# A nanobody against a bacterial DUF4160 protein

Let's begin with the surface our nanobody covers on its target, a bacterial DUF4160 domain-containing protein. It is a set of strands and neighbouring loops, where aromatic and aliphatic side chains lie among charged ones.

Here is the target: MSPTVFRDGEFRFFFFSREESRPHIHVSHPDGEAKFWLSPTVELARNIGLSSQRIKEAERLVETRQQEIIDAWNNHFCG

And here is the starting nanobody: QVQLVESGGGLVQAGGSLRLSCTASGRTVDNFDFAWFRQAPGKEREFLATVDWSRGSTYYMDSVKGRFTISRDKGKNTVYLQMDSLKPEDTAVYYCTAVEDGKPYEEYWGQGTQVTVSS

Modelled complex:
């Protein structure tokens, strides 16, 4: 089970267990699921089902909270 | 090119179970995420669950958590959706989907399989 990092509207942002060493975050929505790299910049890695509009919305939220998410990543995996 | 073929749909009574299969072919899918979606008549398409092919990590939407299980069998190049405690509102066409890491705009979709849950 992967813990939620935060929610915004119908988006849920979360980490998977045993993830790649490169910092990333997943987002779910009723329309689909996507993965973003967090470092060195926020970049879409995968998308299933989300429209371009949903991707832009999710990307903006990740960018706005980028440092918060990186801190959560380090706390989760480094401890 | 990846081809996805779903199977296992059909008619089942409420409370019953079905297992859907999605067999991938055409190329190696090592870097792929797979997902199940459904679409009921007159409703928007709904994301249900996803599995990372290489690691087997899973995620479920709350609407199906506890009743549906996504899994994969690397030996058969197949992703499954086990559906238990089925309800009439689960009636829909179910779609298997896949996307490769690094190619976020190249989604692959199966043709869908019908699941009908009667009262």
């Amino acid at each position: 089970m992967s813990p939620t990092v935060f929610r915004d509207g119908e988006f849920r942002f979360f980490f998977f267990s045993r993830e790649e060493s490169r910092p990333h975050i997943h987002v779910s929505h009723p329309d689909g699921e996507a993965k973003f790299w967090l470092s060195p910049t926020v970049e879409l890695a995968r998308n299933i089902g989300l429209s371009s509009q949903r991707i832009k919305e999710a990307e903006r939220l990740v960018e706005t909270r980028q440092q918060e998410i990186i801190d959560a990543w380090n706390n989760h995996f480094c401890g | 090119q990846v081809q996805l073929v779903e199977s296992g749909g059909g008619l089942v009574q409420a409370g019953g179970s079905l297992r859907l299969s999605c067999t991938a072919s055409g190329r190696t899918v090592d870097n792929f995420d797979f997902a199940w979606f459904r679409q009921a008549p007159g409703k928007e398409r709904e994301f249900l669950a996803t599995v990372d092919w290489s690691r087997g990590s899973t995620y479920y939407m709350d609407s199906v958590k506890g009743r549906f299980t996504i899994s994969r069998d690397k030996g058969k190049n197949t992703v499954y959706l086990q559906m238990d405690s089925l309800k009439p509102e689960d009636t829909a066409v179910y779609y298997c989907t896949a996307v490769e890491d690094g190619k976020p705009y190249e989604e692959y979709w199966g043709q869908g399989t019908q699941v009908t849950v009667s009262s």

Numbering runs sequentially along each chain, without an antibody scheme. Every structure and effect here is computed, by comparing predicted interfaces, and none is measured.

## CDR3 and the target's L44 and A45

We start with E to W at position 100 in CDR3, where the glutamate only grazes the target's A45. This leaves a weaker predicted binder. The complex no longer settles reliably, and so marginal a contact doesn't explain why. The starting design remains the running best.

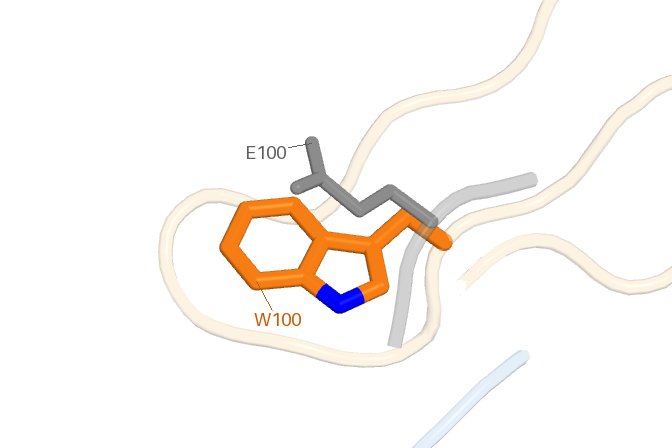
E to W at position 100, laid onto the earlier pose, with the old side chain gray, the new one orange and no target residue, otherwise blue, near enough to draw. Only one of the repeated predictions is pictured each time, with dashes for its possible hydrogen bonds; the discussion ignores those that don't recur across predictions.

Next come P to R at position 104 and Y to H at position 105. Both old residues touch the target's L44, and the proline also meets R46. The prediction classes this pair as affinity-reducing. No dependable arrangement emerges; polar side chains may suit the leucine poorly, but we can't separate their effects.

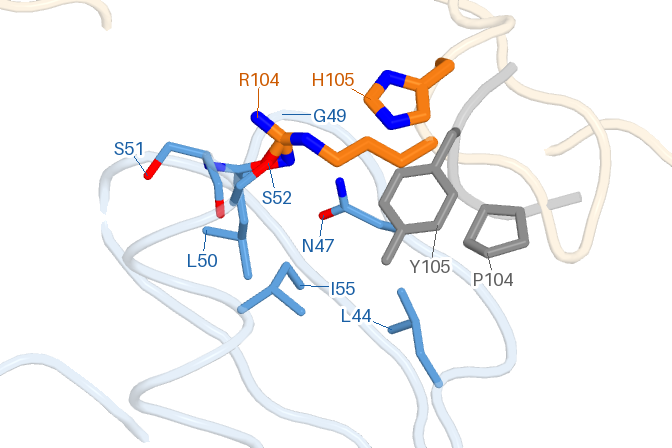
P to R at position 104 and Y to H at position 105, with target L44, N47 and L50.

Now take P to A at position 104 alone, at that same contact with target L44 and R46. The modelled hold is looser. The binder's placement becomes uncertain, perhaps because proline both supplies a nonpolar surface and stiffens the loop.

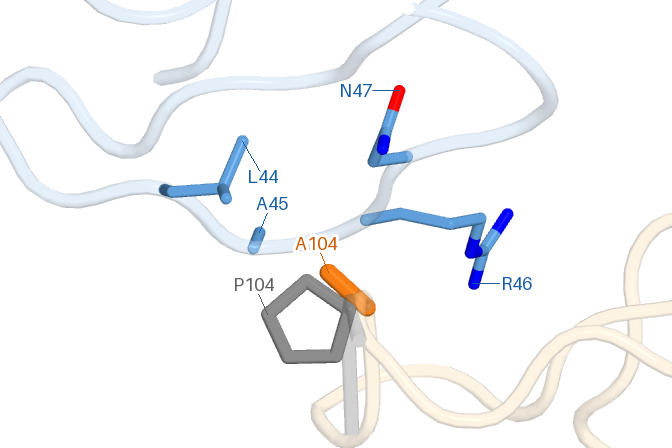
P to A at position 104, with target L44 through N47.

## Across the three loops

In CDR2, we try D to N at position 52, which has no lasting contact with the target. With this replacement, the predicted complex is about as tight as before. Asparagine finds no partner either, so the charge seems to matter little, and the running best stays.

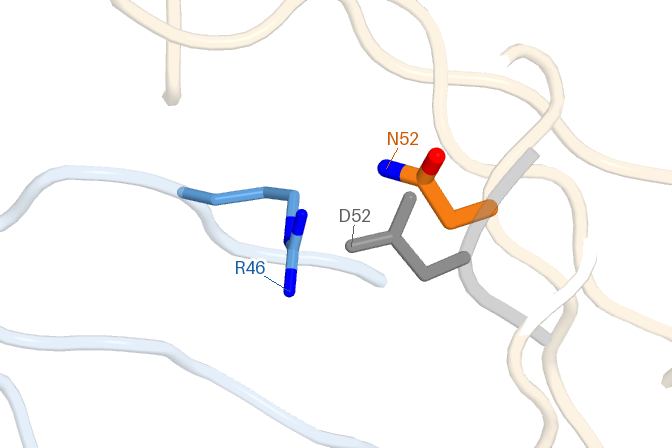
D to N at position 52, with target R46.

The next design combines Y to W at position 59 with P to H at position 104. The tyrosine lies against target F14 and F16 and hydrogen-bonds to R12 and S28, while the proline touches L44 and R46. Together they leave a weaker predicted binder. Its position is unresolved, and since losing the proline could suffice, we can't judge the tryptophan.

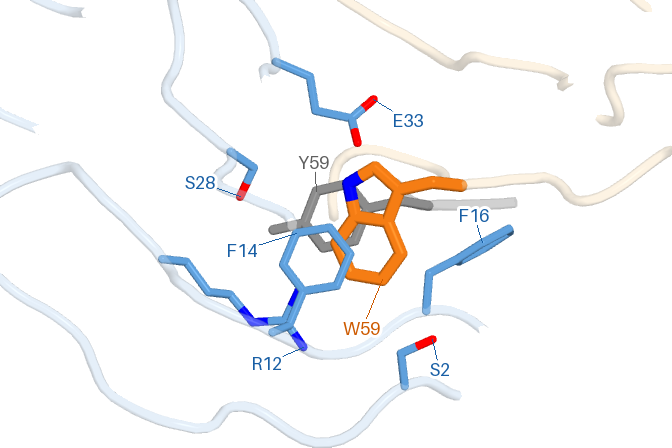
Y to W at position 59, with target R12, F14, F16 and S28.

In CDR1, consider N to Y at position 31, another residue without a stable target contact. The computed verdict is affinity-neutral. Tyrosine also stays unengaged, so its ring apparently adds nothing, and we don't keep it.

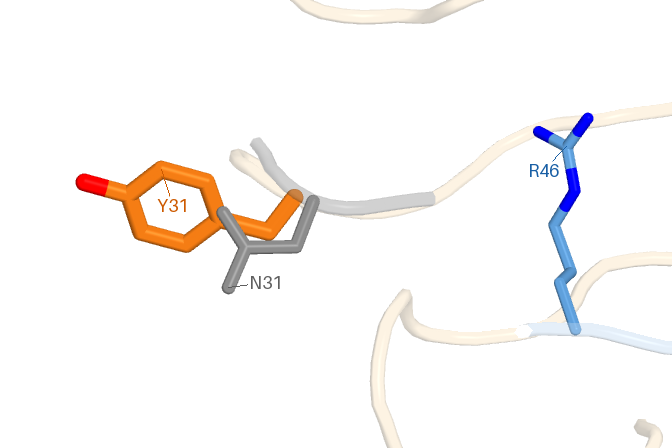
N to Y at position 31, with target R46.

Back in CDR3, we have V to F at position 99, where valine rests against target R46 and I48. The predicted grip loosens. No trustworthy complex forms in the model, plausibly because the ring needs more room than this spot offers.

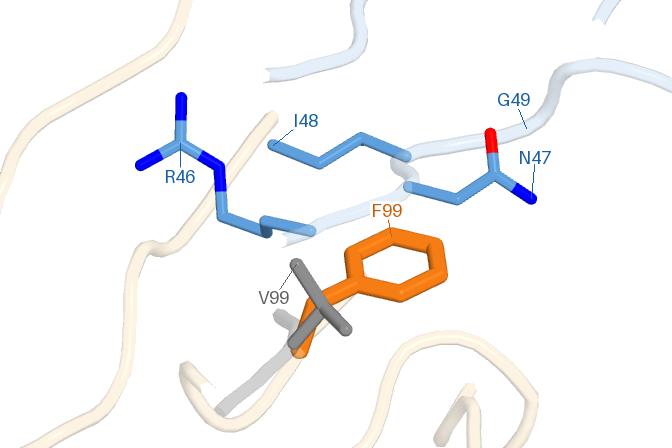
V to F at position 99, with target R46 through G49.

Then comes G to L at position 102, whose backbone hydrogen-bonds to the backbone of target A45. With leucine there, the complex is predicted to be weaker. The binder has no clear placement; a bulky side chain may obstruct that close approach, or disfavor a turn that glycine allows.

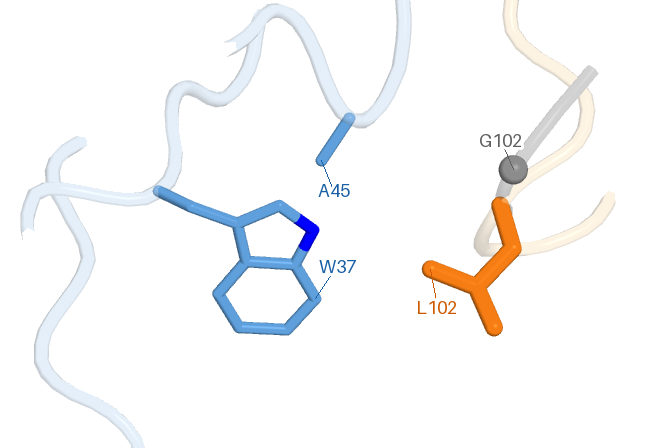
G to L at position 102, with target W37 and A45.

## The charged patches

In CDR2, we pair R to Y at position 55 with S to N at position 57. The arginine forms a salt bridge with target E19, and the serine touches F16. This leaves a stronger predicted binder, and both replacements enter the running best. Tyrosine now lies against E19, and asparagine keeps the F16 contact. A broad ring may serve better than an exposed salt bridge, though either replacement could be responsible.

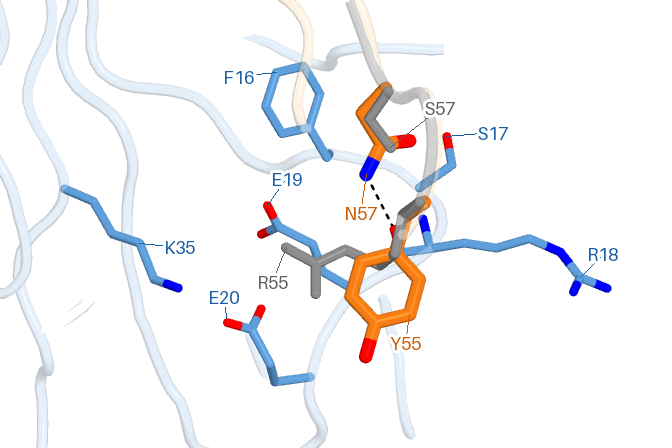
R to Y at position 55 and S to N at position 57, with target F16 through E20.

On that background, take D to G at position 101 with P to A at position 104. The aspartate sits near the like charge of target E20 but forms a salt bridge with K35; the proline touches L44 and R46. The prediction is strongly affinity-reducing. No reliable complex remains. The alanine was already unfavorable alone, and losing the salt bridge while making the loop floppier may compound that.

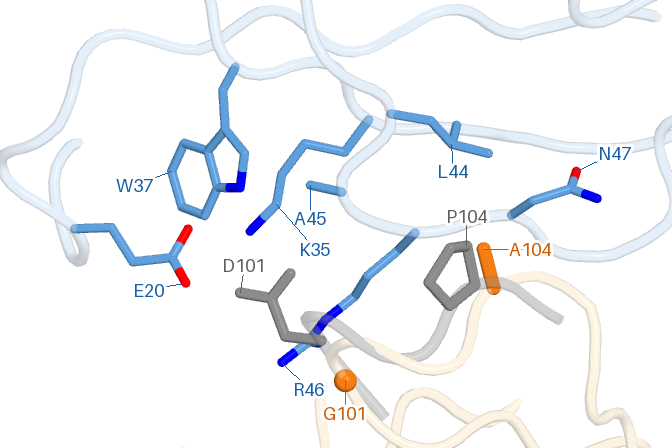
D to G at position 101 and P to A at position 104, with target E20, K35, L44 and R46.

Now we try D to A at position 33 and A to S at position 35. The aspartate forms a salt bridge with target R46 but also lies near target E33, and the old alanine touches I48. The modelled hold tightens, so both are carried forward. The new alanine still touches R46, while the serine only skims I48. The like-charge pairing with target E33 disappears, as does one between binder D52 and target E19. Reduced repulsion may outweigh the lost bridge, though neither replacement is tested alone.

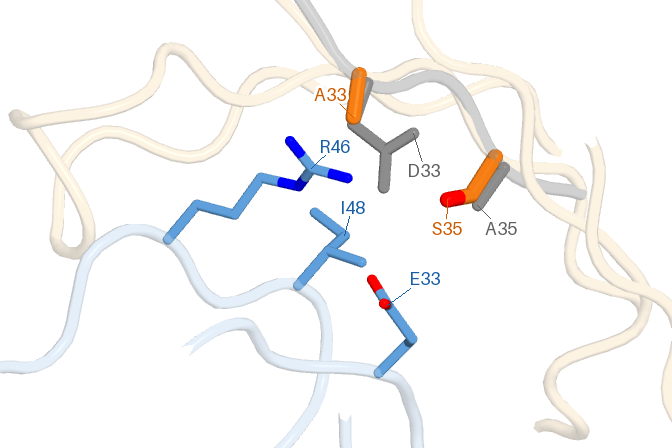
D to A at position 33 and A to S at position 35, with target E33, R46 and I48.

## The strand at R46 and the patch at F14

Next is V to A at position 99, where valine now touches target R46 and N47. With this replacement, the predicted complex is tighter, and it becomes the running best. Alanine keeps only R46. Elsewhere, binder T50 gains target E33 and binder M61 gains P30, while binder N57 loses a hydrogen bond to E19 and binder P104 leaves R46. A smaller residue may let the surfaces settle together, which fits the phenylalanine result.

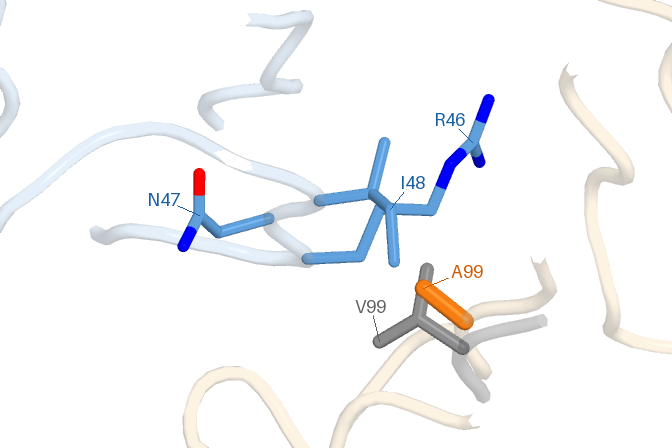
V to A at position 99, with target R46, N47 and I48.

Consider Y to D at position 59, where the tyrosine engages target R12, F14, F16 and S28. This leaves a predicted binder of about equal strength. Aspartate still touches both phenylalanines and forms a salt bridge with R12, which may offset the lost ring and hydrogen bonds. The running best keeps tyrosine.

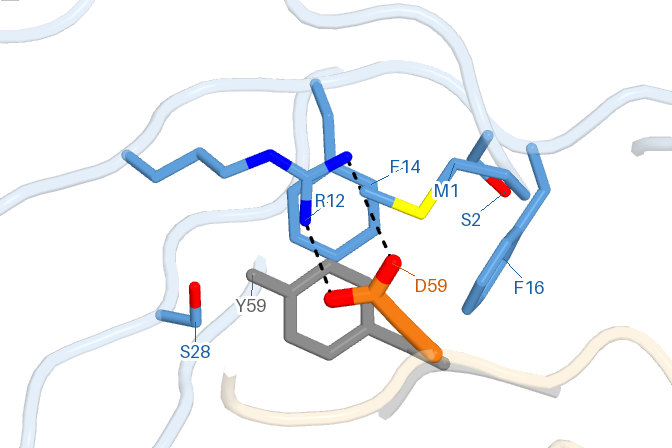
Y to D at position 59, with target R12, F14, F16 and S28.

Then we combine A to I at position 99, which touches target R46, with G to S at position 102, which bonds to the backbone of A45. The computed classification is strongly affinity-reducing. Serine preserves the backbone bond, and isoleucine reaches R46, N47 and I48. However, binder E107 loses its hydrogen bond to N47 and its contact with I48, and binder T50 leaves target E33. Added bulk at either position may be displacing the neighbours.

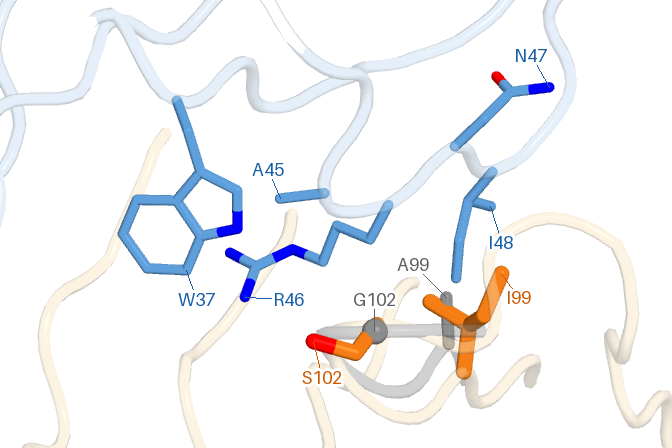
A to I at position 99 and G to S at position 102, with target W37 and A45 through I48.

## Around the target's L44

Here are P to I at position 104 and Y to F at position 105, both contacting target L44 beforehand. The predicted hold is looser. Isoleucine keeps that contact, but phenylalanine doesn't, and binder T50 and Y55 lose target E33 and E20, respectively. Being hydrophobic is apparently not enough for this pair.

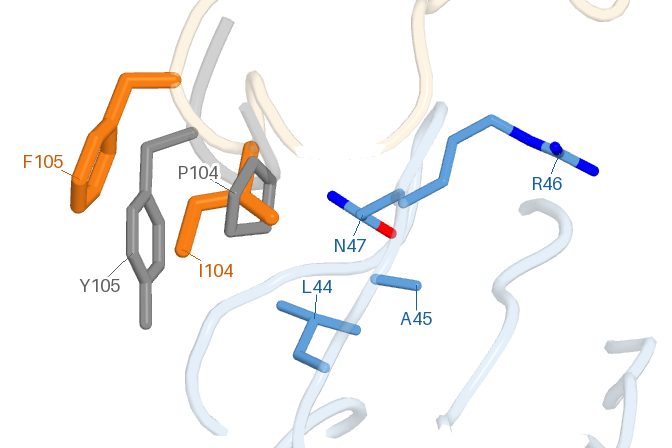
P to I at position 104 and Y to F at position 105, with target L44 through N47.

Now take P to Y at position 104 by itself, again starting from the contact with target L44. The modelled complex is weaker. Tyrosine touches both L44 and R46, yet binder T97 and W109 lose target I48. With smaller and larger residues both unfavorable, proline's shaping of the loop is the likely explanation.

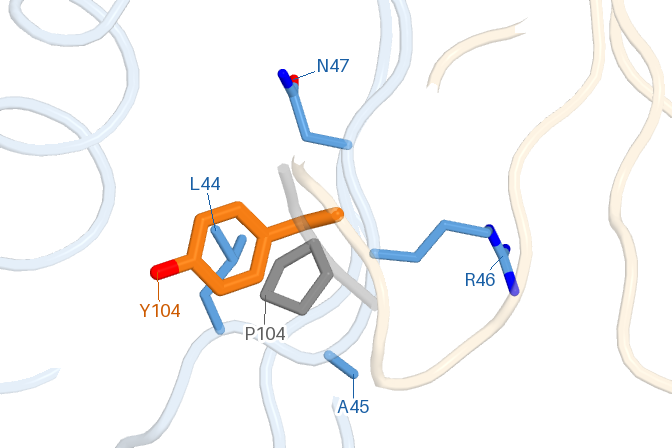
P to Y at position 104, with target L44 through N47.

Next door, we try Y to R at position 105, where the ring rests on target L44. This leaves predicted binding about unchanged, and the running best stays. Arginine makes no persistent contact, suggesting that the ring contributes little, and that the earlier pairs involving it suffered more from losing proline.

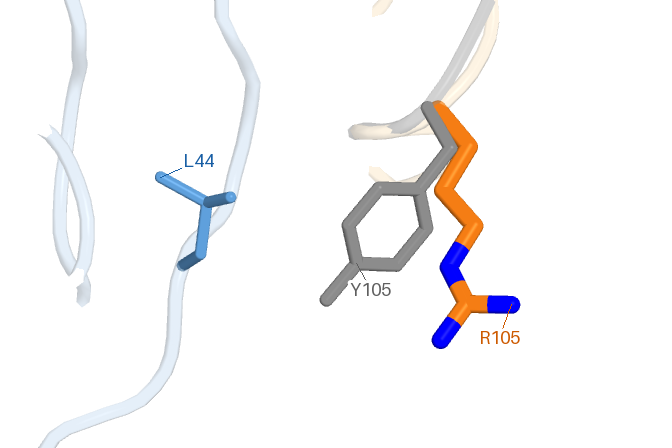
Y to R at position 105, with target L44.

Take D to L at position 52, which now just brushes target F16, together with P to E at position 104, which touches L44. The prediction classes this design as strongly affinity-reducing. The model finds no convincing placement. Trading proline for a charge beside the target's leucine probably contributes, but the effect of position 52 isn't isolated.

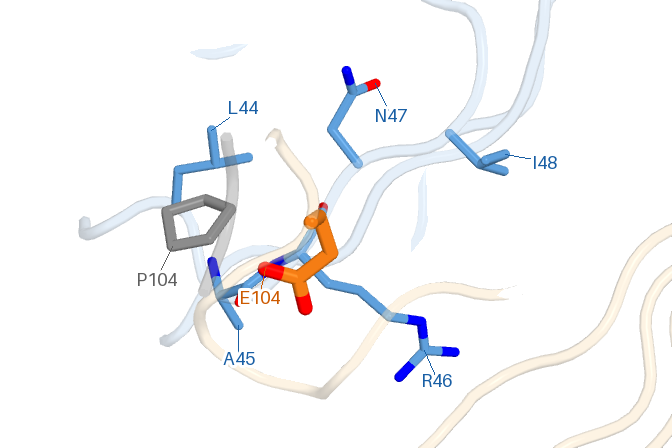
P to E at position 104, laid onto the earlier pose, with target L44 through I48.

## The whole interface

The overall best carries D to A at position 33, A to S at position 35, R to Y at position 55, S to N at position 57 and V to A at position 99. Its interface is confidently modelled, and its predicted binding is far better than that of the starting design.

Here is its sequence: QVQLVESGGGLVQAGGSLRLSCTASGRTVDNFAFSWFRQAPGKEREFLATVDWSYGNTYYMDSVKGRFTISRDKGKNTVYLQMDSLKPEDTAVYYCTAAEDGKPYEEYWGQGTQVTVSS

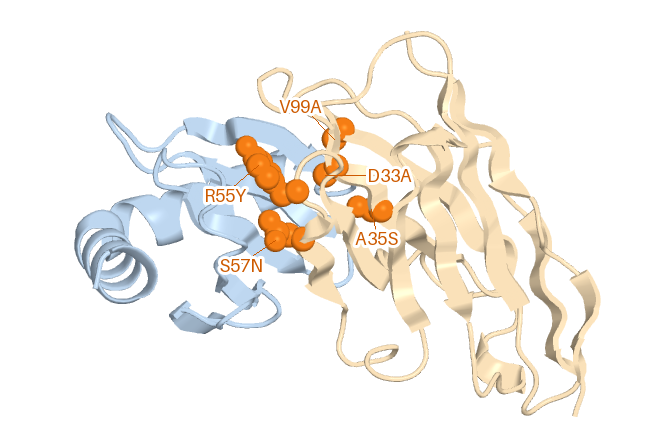
The final complex, with the target pale blue, the binder pale orange and side chains that differ from the start as orange spheres.

So what does this target want? Along its stretch from L44 to G49, the predictions favor a compact CDR3, with alanine at 99, glycine at 102 and proline at 104. Binder D101 pairs with target K35 and R46, and binder E107 hydrogen-bonds to N47 and G49. The framework aromatics F37, F47 and W109, never varied here, cover target G32, E33 and I48.

At the target's F14 and F16, binder position 59 can be tyrosine or aspartate, each able to engage R12. Near the target's acidic residues, the predictions favor neutral pairs: Y55 with N57, and A33 with S35. Binder positions 31, 52 and 105 tolerate the single replacements tried. What the predictions argue against is bulk at 99, 100 or 102, and giving up the proline at 104.